# Tuning a helical minibinder against an Enterococcus acetyltransferase

This site mixes oily side chains with acidic ones and exposed loop backbone, so a binder has to cover nonpolar surface without stranding polar groups. The target is an N-acetyltransferase domain-containing protein from Enterococcus, and the binder has 88 residues. Every structure and ranking here comes from prediction, with nothing measured at the bench.

Target sequence: MEIIEYQEPYKMQVADVITKIQQEEFHIAITLEDQPDLLEIQEFYIAGGGNFWLAMDGDQVVGTIALIRLENRNLALRKMFVKKEYRRHKVGQLLLDTATKFAKENGYKAIYLGTITTFEAAIAFYKKNEFEALAITEFPADFPVVAVDNVFLKKEL

Starting binder: MNIKEFLEAAAKDPEIMKNAKRVAYQFLWALRLGGKKALEKTVEEIGEANGVTGLTTIEDVKKFLKEAMKNPELKALAEEVMKELEEN

The two are predicted to dock like this:
């Protein structure tokens, strides 16, 4: 199991993994065409000053995590997905550790995220990793708010 | 408050100015993460969450941005959102 930065040859595999989890596990009627950030991962995440990582099992993408750069040395965490069959292999922890190391090494102050109260396992995972709940009014004005999100978490670095 | 009242109040109150920036950023991120279609679906919710009436359509977003461009603290952000909207 290896964590790497996104590379363009993996683009369609990444899109497939994410859209299948969204559609089949979470039952969200969303397509790749509805997600411009996934159509242009290199430009949107990496050239924008954030980053995008892949968890690899050989040549297979089995998980993702992404960071969007915000003002004032803040980051927004997005696109945290792990294939269901790999969730017992601590892939999520490896992805988060990699993103956290990047954030610290580049002088960022905090990582912010939003999620939904019904995603209890994800919330527990983030809280185990020193994310704490915060009111959205305490978030940076430039945080990318998703309309359905109702739980907001912050990790100080 | 309607769009004009909200932005006039923002010019006089730093807390309302922070909220005006938040609204503009929410338009921007809706466009970046889901395109014009995503903004169309969310504009009314953005207005309601931030206490701004008269935000229901893309035309209302344009009205908001044009009014925001009159304020030096909002101009650059409003122009970026307008550019993103026009590219979608």
């Amino acid at each position: 199991m290896e964590i790497i930065e996104y590379q363009e040859p993996y683009k369609m595999q990444v899109a497939d993994v994410i859209t299948k989890i969204q559609q089949e596990e979470f039952h969200i009627a969303i397509t790749l065409e509805d997600q411009p950030d996934l159509l242009e991962i290199q430009e949107f995440y990496i050239a924008g000053g954030g980053n995008f990582w892949l968890a690899m099992d050989g040549d297979q993408v089995v998980g993702t995590i992404a960071l969007i750069r915000l003002e004032n040395r803040n980051l927004a965490l997005r696109k945290m997905f792990v294939k269901k069959e790999y969730r017992r292999h601590k892939v999520g922890q490896l992805l988060l550790d990699t993103a956290t190391k990047f954030a610290k090494e580049n002088g960022y102050k905090a990582i912010y995220l939003g999620t939904i109260t019904t995603f209890e396992a994800a919330i527990a995972f983030y809280k185990k990793n020193e994310f704490e709940a915060l009111a959205i009014t305490e978030f940076p004005a430039d945080f990318p708010v998703v309309a359905v999100d109702n739980v907001f978490l912050k990790k100080e670095l | 408050m309607n769009i004009k009242e909200f932005l006039e109040a923002a010019a006089k109150d730093p807390e309302i100015m922070k909220n005006a920036k938040r609204v503009a950023y929410q338009f921007l991120w809706a466009l970046r993460l889901g395109g014009k279609k995503a903004l169309e679906k969310t504009v009314e919710e953005i207005g309601e969450a931030n206490g701004v009436t008269g935000l229901t359509t893309i035309e209302d977003v344009k009205k908001f941005l044009k009014e925001a461009m009159k304020n030096p603290e909002l101009k650059a952000l409003a122009e970026e959102v307008m550019k993103e909207l026009e590219e979608n």

The binder docks mainly through helix 2, with some help from helix 3. Each trial is built on and compared with the baseline, the best design so far.

## Trial 1: W29Y and L33F

Binder Trp29 lies against target Phe44, Ile68 and Pro144 and hydrogen-bonds to the Asp142 backbone. Binder Leu33 meets target Asp37, Phe44 and Arg78. The variant ranks far lower, with no reliable docking. Tyrosine probably cannot reproduce the indole's combination of broad surface and well-placed NH.

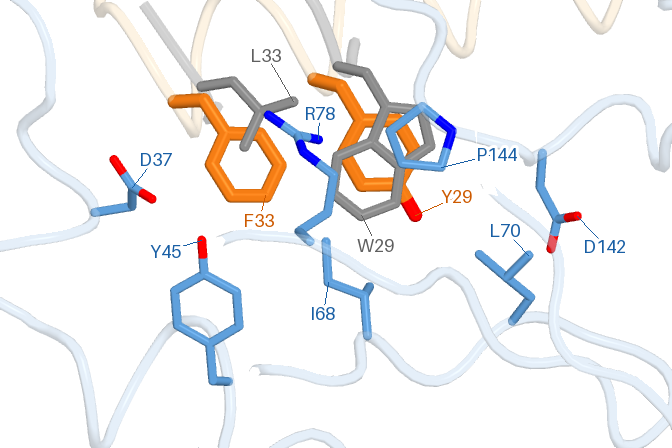
L33F and W29Y near target Asp37, Ile68, Asp142 and Pro144, with old side chains gray, new ones orange and target residues blue. Here and below, any dashes link polar atoms that lie close in one sampled model; a bond that most other predictions lack is treated as absent in the text.

## Trial 2: R22L and E45D

Binder Arg22 hydrogen-bonds to the backbone of target Phe139 and rests on Ala141, while binder Glu45 grazes target Ala147. This pair ranks far lower, and the placement becomes uncertain. Leucine has no side-chain donor, which may explain the loss.

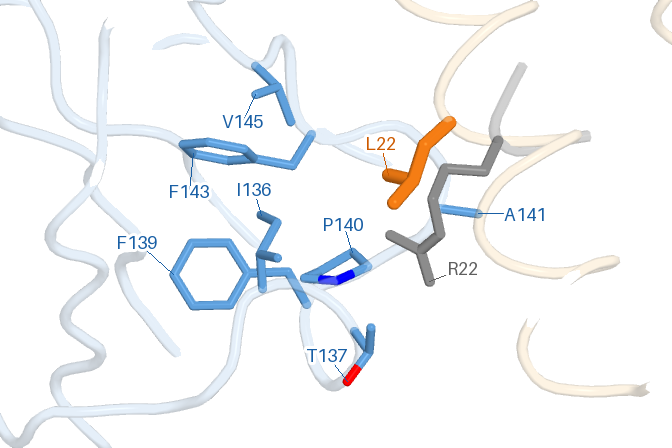
R22L beside target Thr137, Phe139 and Ala141.

## Trial 3: R22L and Y25K

Here the same loss of binder Arg22's loop contacts is paired with replacing Tyr25, which covers target Ala141 and Asp142. The design ranks far lower, without a dependable pose. Lysine might suit the nearby acid, but giving up a ring and a backbone bond together likely costs too much.

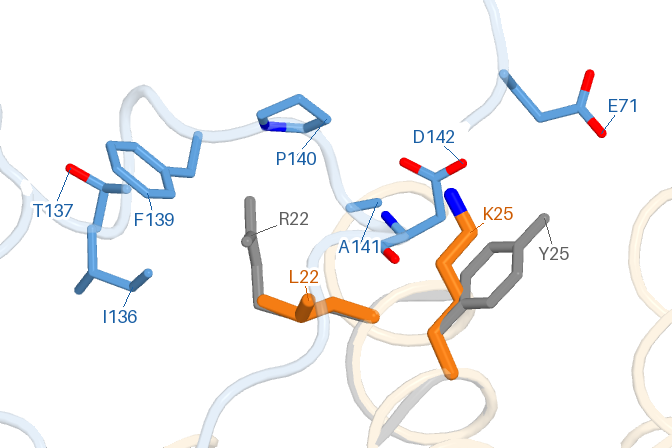
R22L and Y25K laid onto the earlier pose, near target Phe139, Ala141 and Asp142.

## Trial 4: Y25F and E45R

These mutations remove the hydroxyl from binder Tyr25, over target Ala141 and Asp142, and reverse the charge of binder Glu45, at the edge of target Ala147. The result ranks lower. Phe25 keeps the same partners and Arg45 gains a hydrogen bond to the target's Ala147 backbone, so the contacts do not explain the drop.

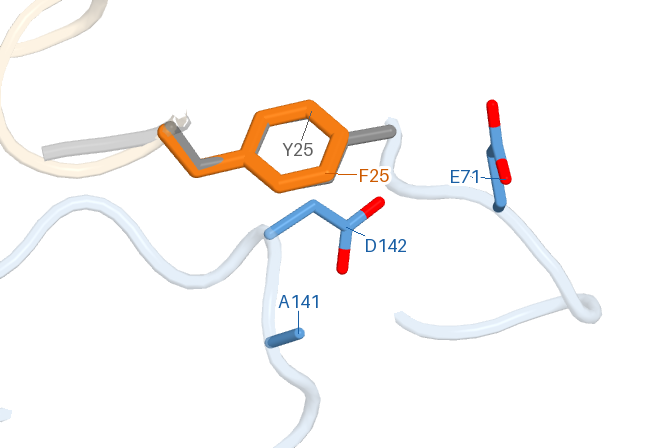
Y25F with target Glu71, Ala141 and Asp142.

## Trial 5: L33M and L39A

Binder Leu33 sits against target Asp37, Phe44 and Arg78, whereas binder Leu39 has no lasting target contact. The pair ranks lower. Met33 trades target Asp37 for Pro144, and Ala39 stays off the interface. A more flexible chain at 33 or poorer internal packing at 39 could be responsible.

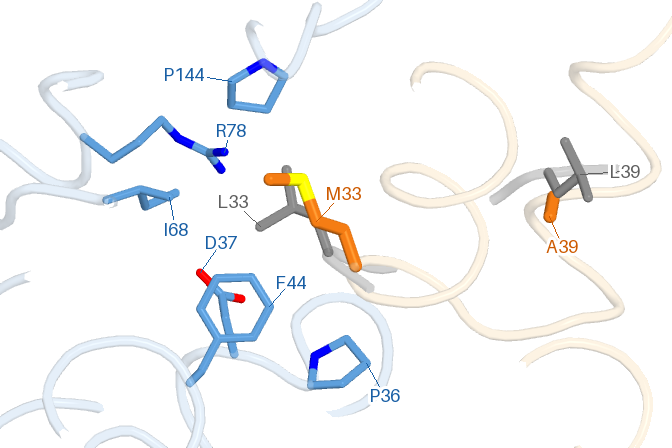
L33M and L39A, with target Asp37, Phe44, Arg78 and Pro144.

## Trial 6: K37M and E45D

Binder Lys37 forms a salt bridge with target Asp34, and binder Glu45 brushes target Ala147. Changing both gives a design that ranks lower. Neither replacement holds a target contact, and the lost charge pair is the likelier cause.

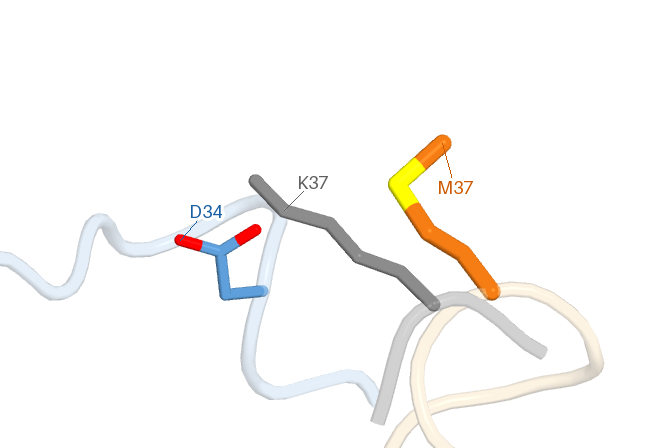
K37M near target Asp34.

## Trial 7: L33F and E45K

The mutations replace binder Leu33, on target Asp37, Phe44 and Arg78, and Glu45, just within reach of target Ala147. The ranking is about level, and the baseline stays. Phe33 keeps leucine's partners and adds target Ile68 and Pro144, while Lys45 makes no stable contact. A ring evidently fits, which points toward W29Y as the trouble in trial 1.

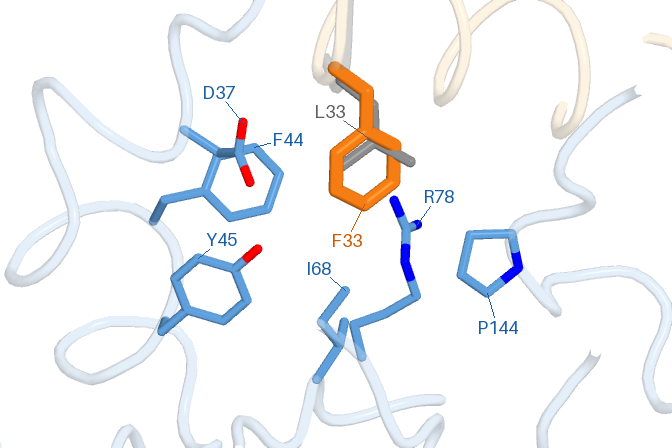
L33F among target Asp37, Phe44, Ile68, Arg78 and Pro144.

## Trial 8: E15K and E40K

Neither binder Glu15, in helix 2, nor Glu40, in helix 3, consistently touches the target. Reversing both charges ranks higher, and both mutations enter the baseline. The lysines also stay clear of the target. A more positive binder may complement the acidic site at long range, though direct contacts offer no explanation.

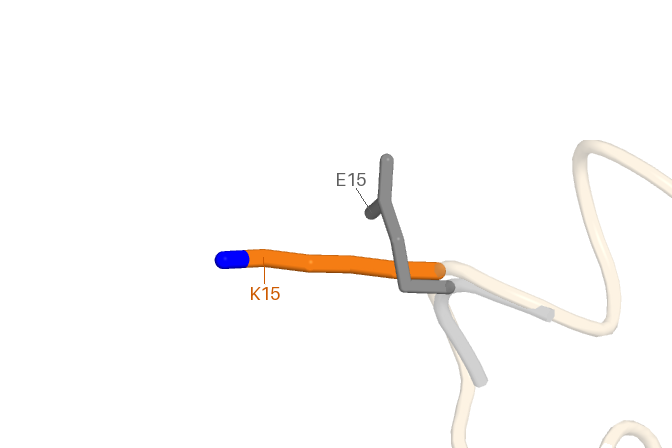
E15K, with no target residue close enough to draw.

## Trial 9: W29F and R32K

Binder Trp29 spans target Phe44, Ile68 and Pro144 and bonds to the Asp142 backbone, and binder Arg32 leans on target Phe44. Despite looking conservative, the pair ranks far lower and yields no trustworthy pose. Phenylalanine lacks the indole NH and lysine lacks arginine's flat guanidinium group, so either could matter.

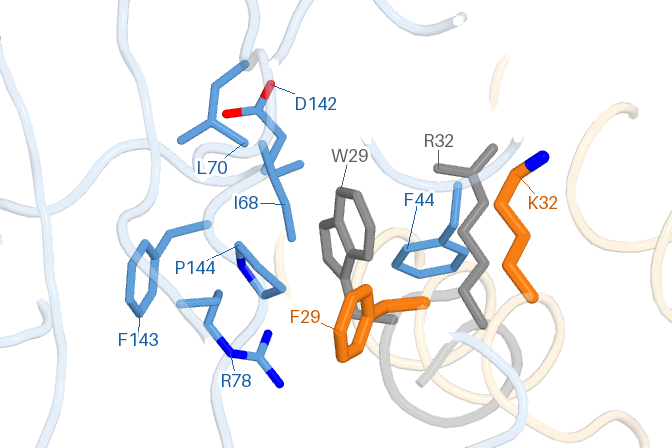
W29F and R32K near target Phe44, Ile68, Asp142 and Pro144.

## Trial 10: K18R and R32Q

Binder Lys18 skims target Thr137, Phe139 and Ala141, while binder Arg32 rests on target Phe44. The variant ranks far lower, with docking unresolved. Suspicion falls on losing arginine's contact with the aromatic ring, although K18R is not tested separately.

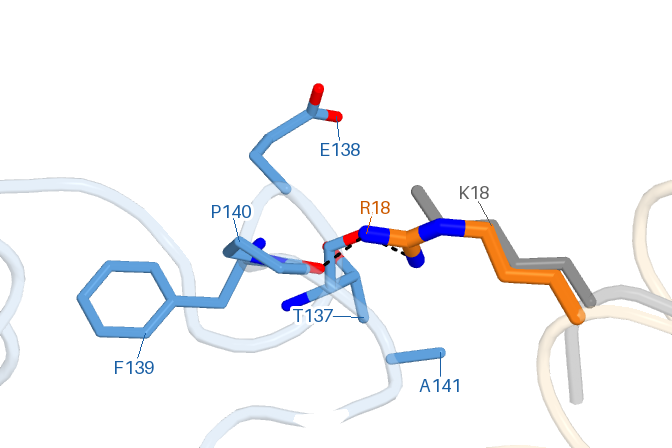
K18R beside target Thr137, Phe139 and Ala141.

## Trial 11: K18L and L28M

Binder Lys18 has only glancing contact with target Thr137, Phe139 and Ala141, and binder Leu28 has no persistent target partner. This design ranks higher, so both mutations are carried forward. Leu18 just reaches target Ala141, and Met28 remains off the interface. Binder Arg22 now lies against target Thr137 and also bonds to its backbone. Removing a neighboring positive charge may let it settle there, but L28M could contribute too.

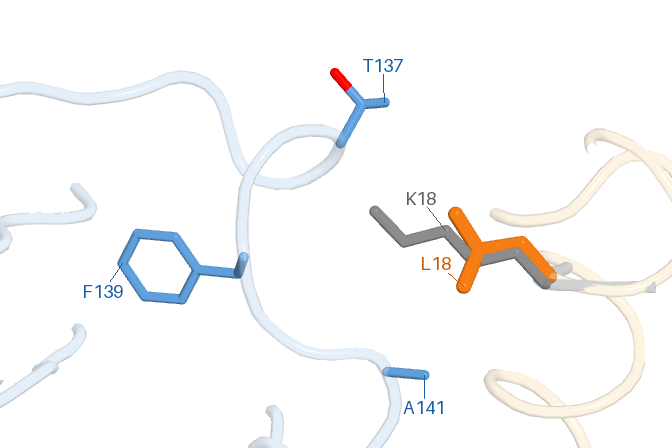
K18L with target Thr137, Phe139 and Ala141.

## Trial 12: Y25A and R32M

Binder Tyr25 covers target Ala141 and Asp142, and binder Arg32 contacts target Phe44. Replacing them ranks far lower and leaves no credible pose. Alanine presumably uncovers the loop, while methionine offers length without arginine's charge or flat end.

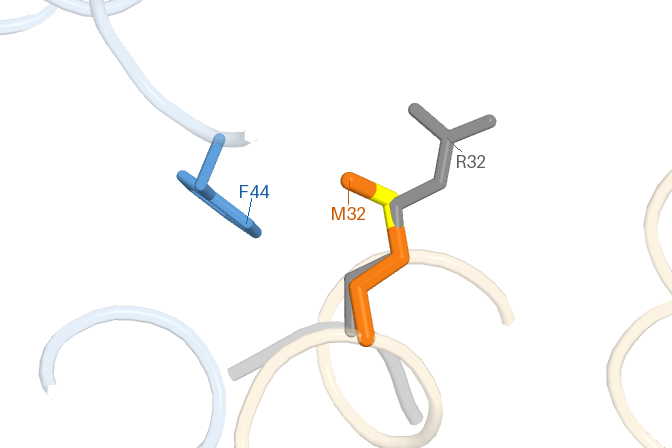
R32M laid onto the earlier pose, beside target Phe44.

## Trial 13: Y25F and L33A

This trial trims binder Tyr25, on target Ala141 and Asp142, and Leu33, on target Asp37, Phe44 and Arg78. It ranks far lower. Phe25 retains its partners, but Ala33 reaches only Phe44. Binder Arg32 loses target Phe44, and Lys37 loses its salt bridge. Binder Leu18, Arg22 and Trp29 gain contact with target Ala141, the Ile136 backbone and Leu70, respectively, suggesting that the helix shifts when position 33 is underfilled.

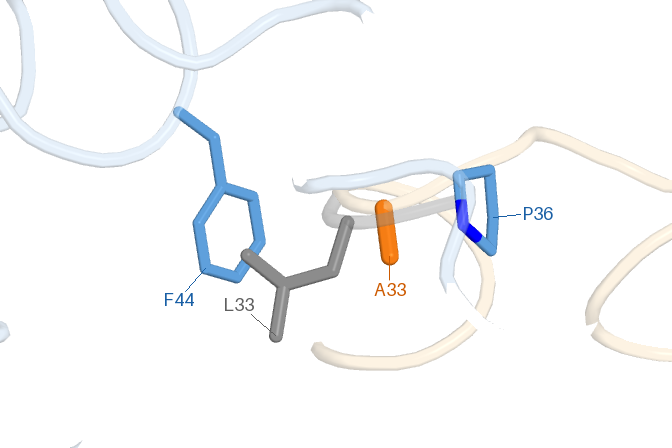
L33A near target Pro36 and Phe44, with the old binder laid onto the new pose.

## Trial 14: K21Q and L33Y

Binder Lys21 grazes target Ala141, and binder Leu33 nestles against target Asp37, Phe44 and Arg78. The combination ranks lower. Gln21 keeps its light touch, but Tyr33 holds only Asp37. The binder's Arg32 contact and Lys37 salt bridge disappear again. Since phenylalanine fits here, the added hydroxyl may be what displaces the ring.

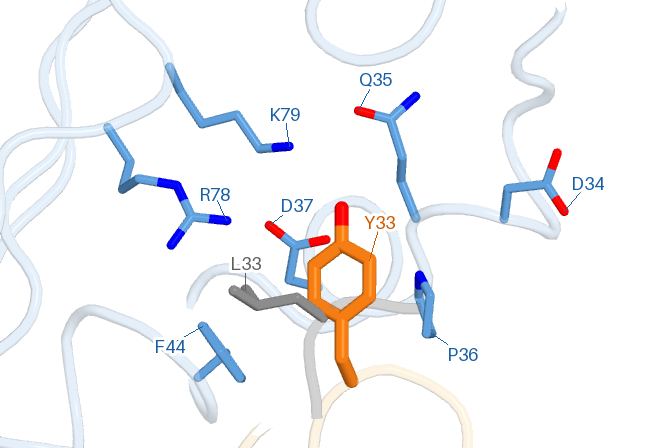
L33Y near target Asp34, Asp37, Phe44 and Arg78.

## Trial 15: R32Y and E45T

Binder Arg32 lies on target Phe44, and binder Glu45 only fringes target Ala147. The new design ranks far lower and has no convincing placement. An aromatic ring apparently cannot stand in for arginine, although E45T may share the blame.

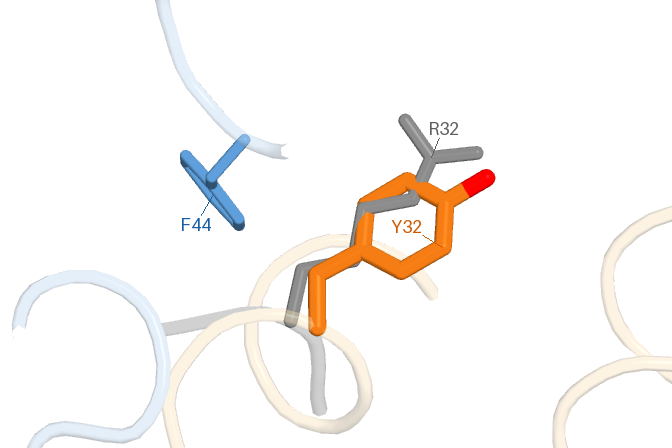
R32Y beside target Phe44.

## Trial 16: R22Y and L33Q

Binder Arg22 bonds to the backbone of target Thr137 and Phe139 and lies against Thr137 and Ala141. Binder Leu33 contacts target Asp37, Phe44 and Arg78. The variant ranks far lower, with no well-defined complex. Tyrosine is unlikely to match arginine's hydrogen bonding, and glutamine brings a polar amide to a spot that seems to prefer hydrocarbon.

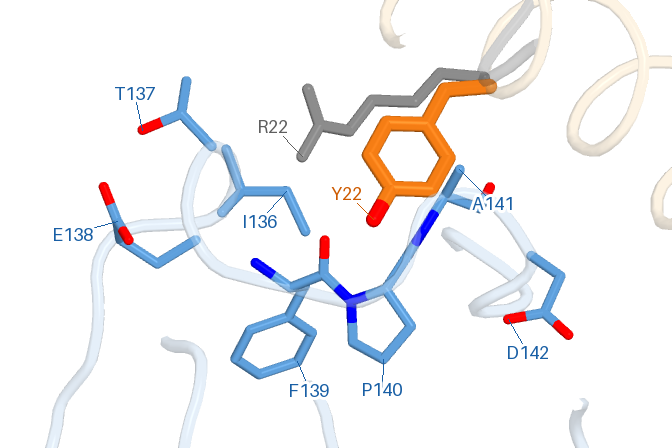
R22Y laid onto the earlier pose, near target Thr137, Phe139 and Ala141.

## The resulting design

The best design comes from trial 11 and carries E15K, K18L, L28M and E40K. It ranks far higher than the start, with a confidently predicted interface.

Final binder: MNIKEFLEAAAKDPKIMLNAKRVAYQFMWALRLGGKKALKKTVEEIGEANGVTGLTTIEDVKKFLKEAMKNPELKALAEEVMKELEEN

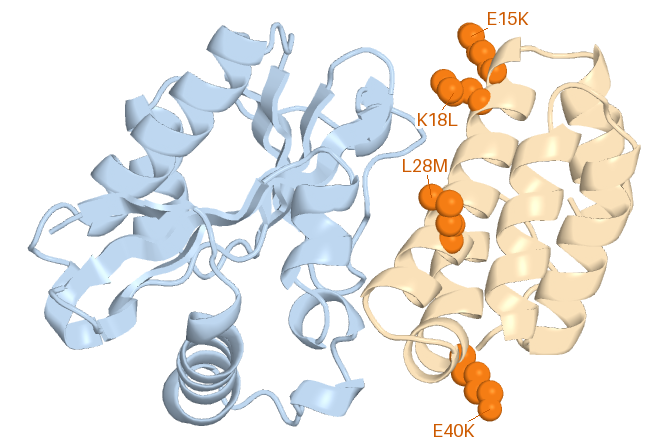
The final complex, with the target pale blue, the binder pale orange and side chains that differ from the start as orange spheres.

## What this target wants

Because the mutations come in pairs, individual preferences remain inferences. The predictions favor keeping binder Trp29 across target Phe44, Ile68 and Pro144, with its bond to the Asp142 backbone. They also favor binder Arg22 at the backbone of target Thr137 and Phe139, and binder Arg32 on target Phe44. Every variant replacing one of these three loses reliable docking, even with similar chemistry.

Binder position 33 appears to need a sizeable nonpolar side chain, with leucine or phenylalanine preferred. Avoid small or polar replacements, and note that methionine also appears in a lower-ranking design. Keep binder Tyr25 over target Ala141 and Asp142, and binder Lys37 paired with target Asp34. Binder Gln26 contacts target Val145 but is untested.

The predicted gains come from outside these main contacts: lysines at binder positions 15 and 40, and Leu18 together with Met28. Extra contacts or positive charge alone are no guarantee, as the trials involving binder position 45 show.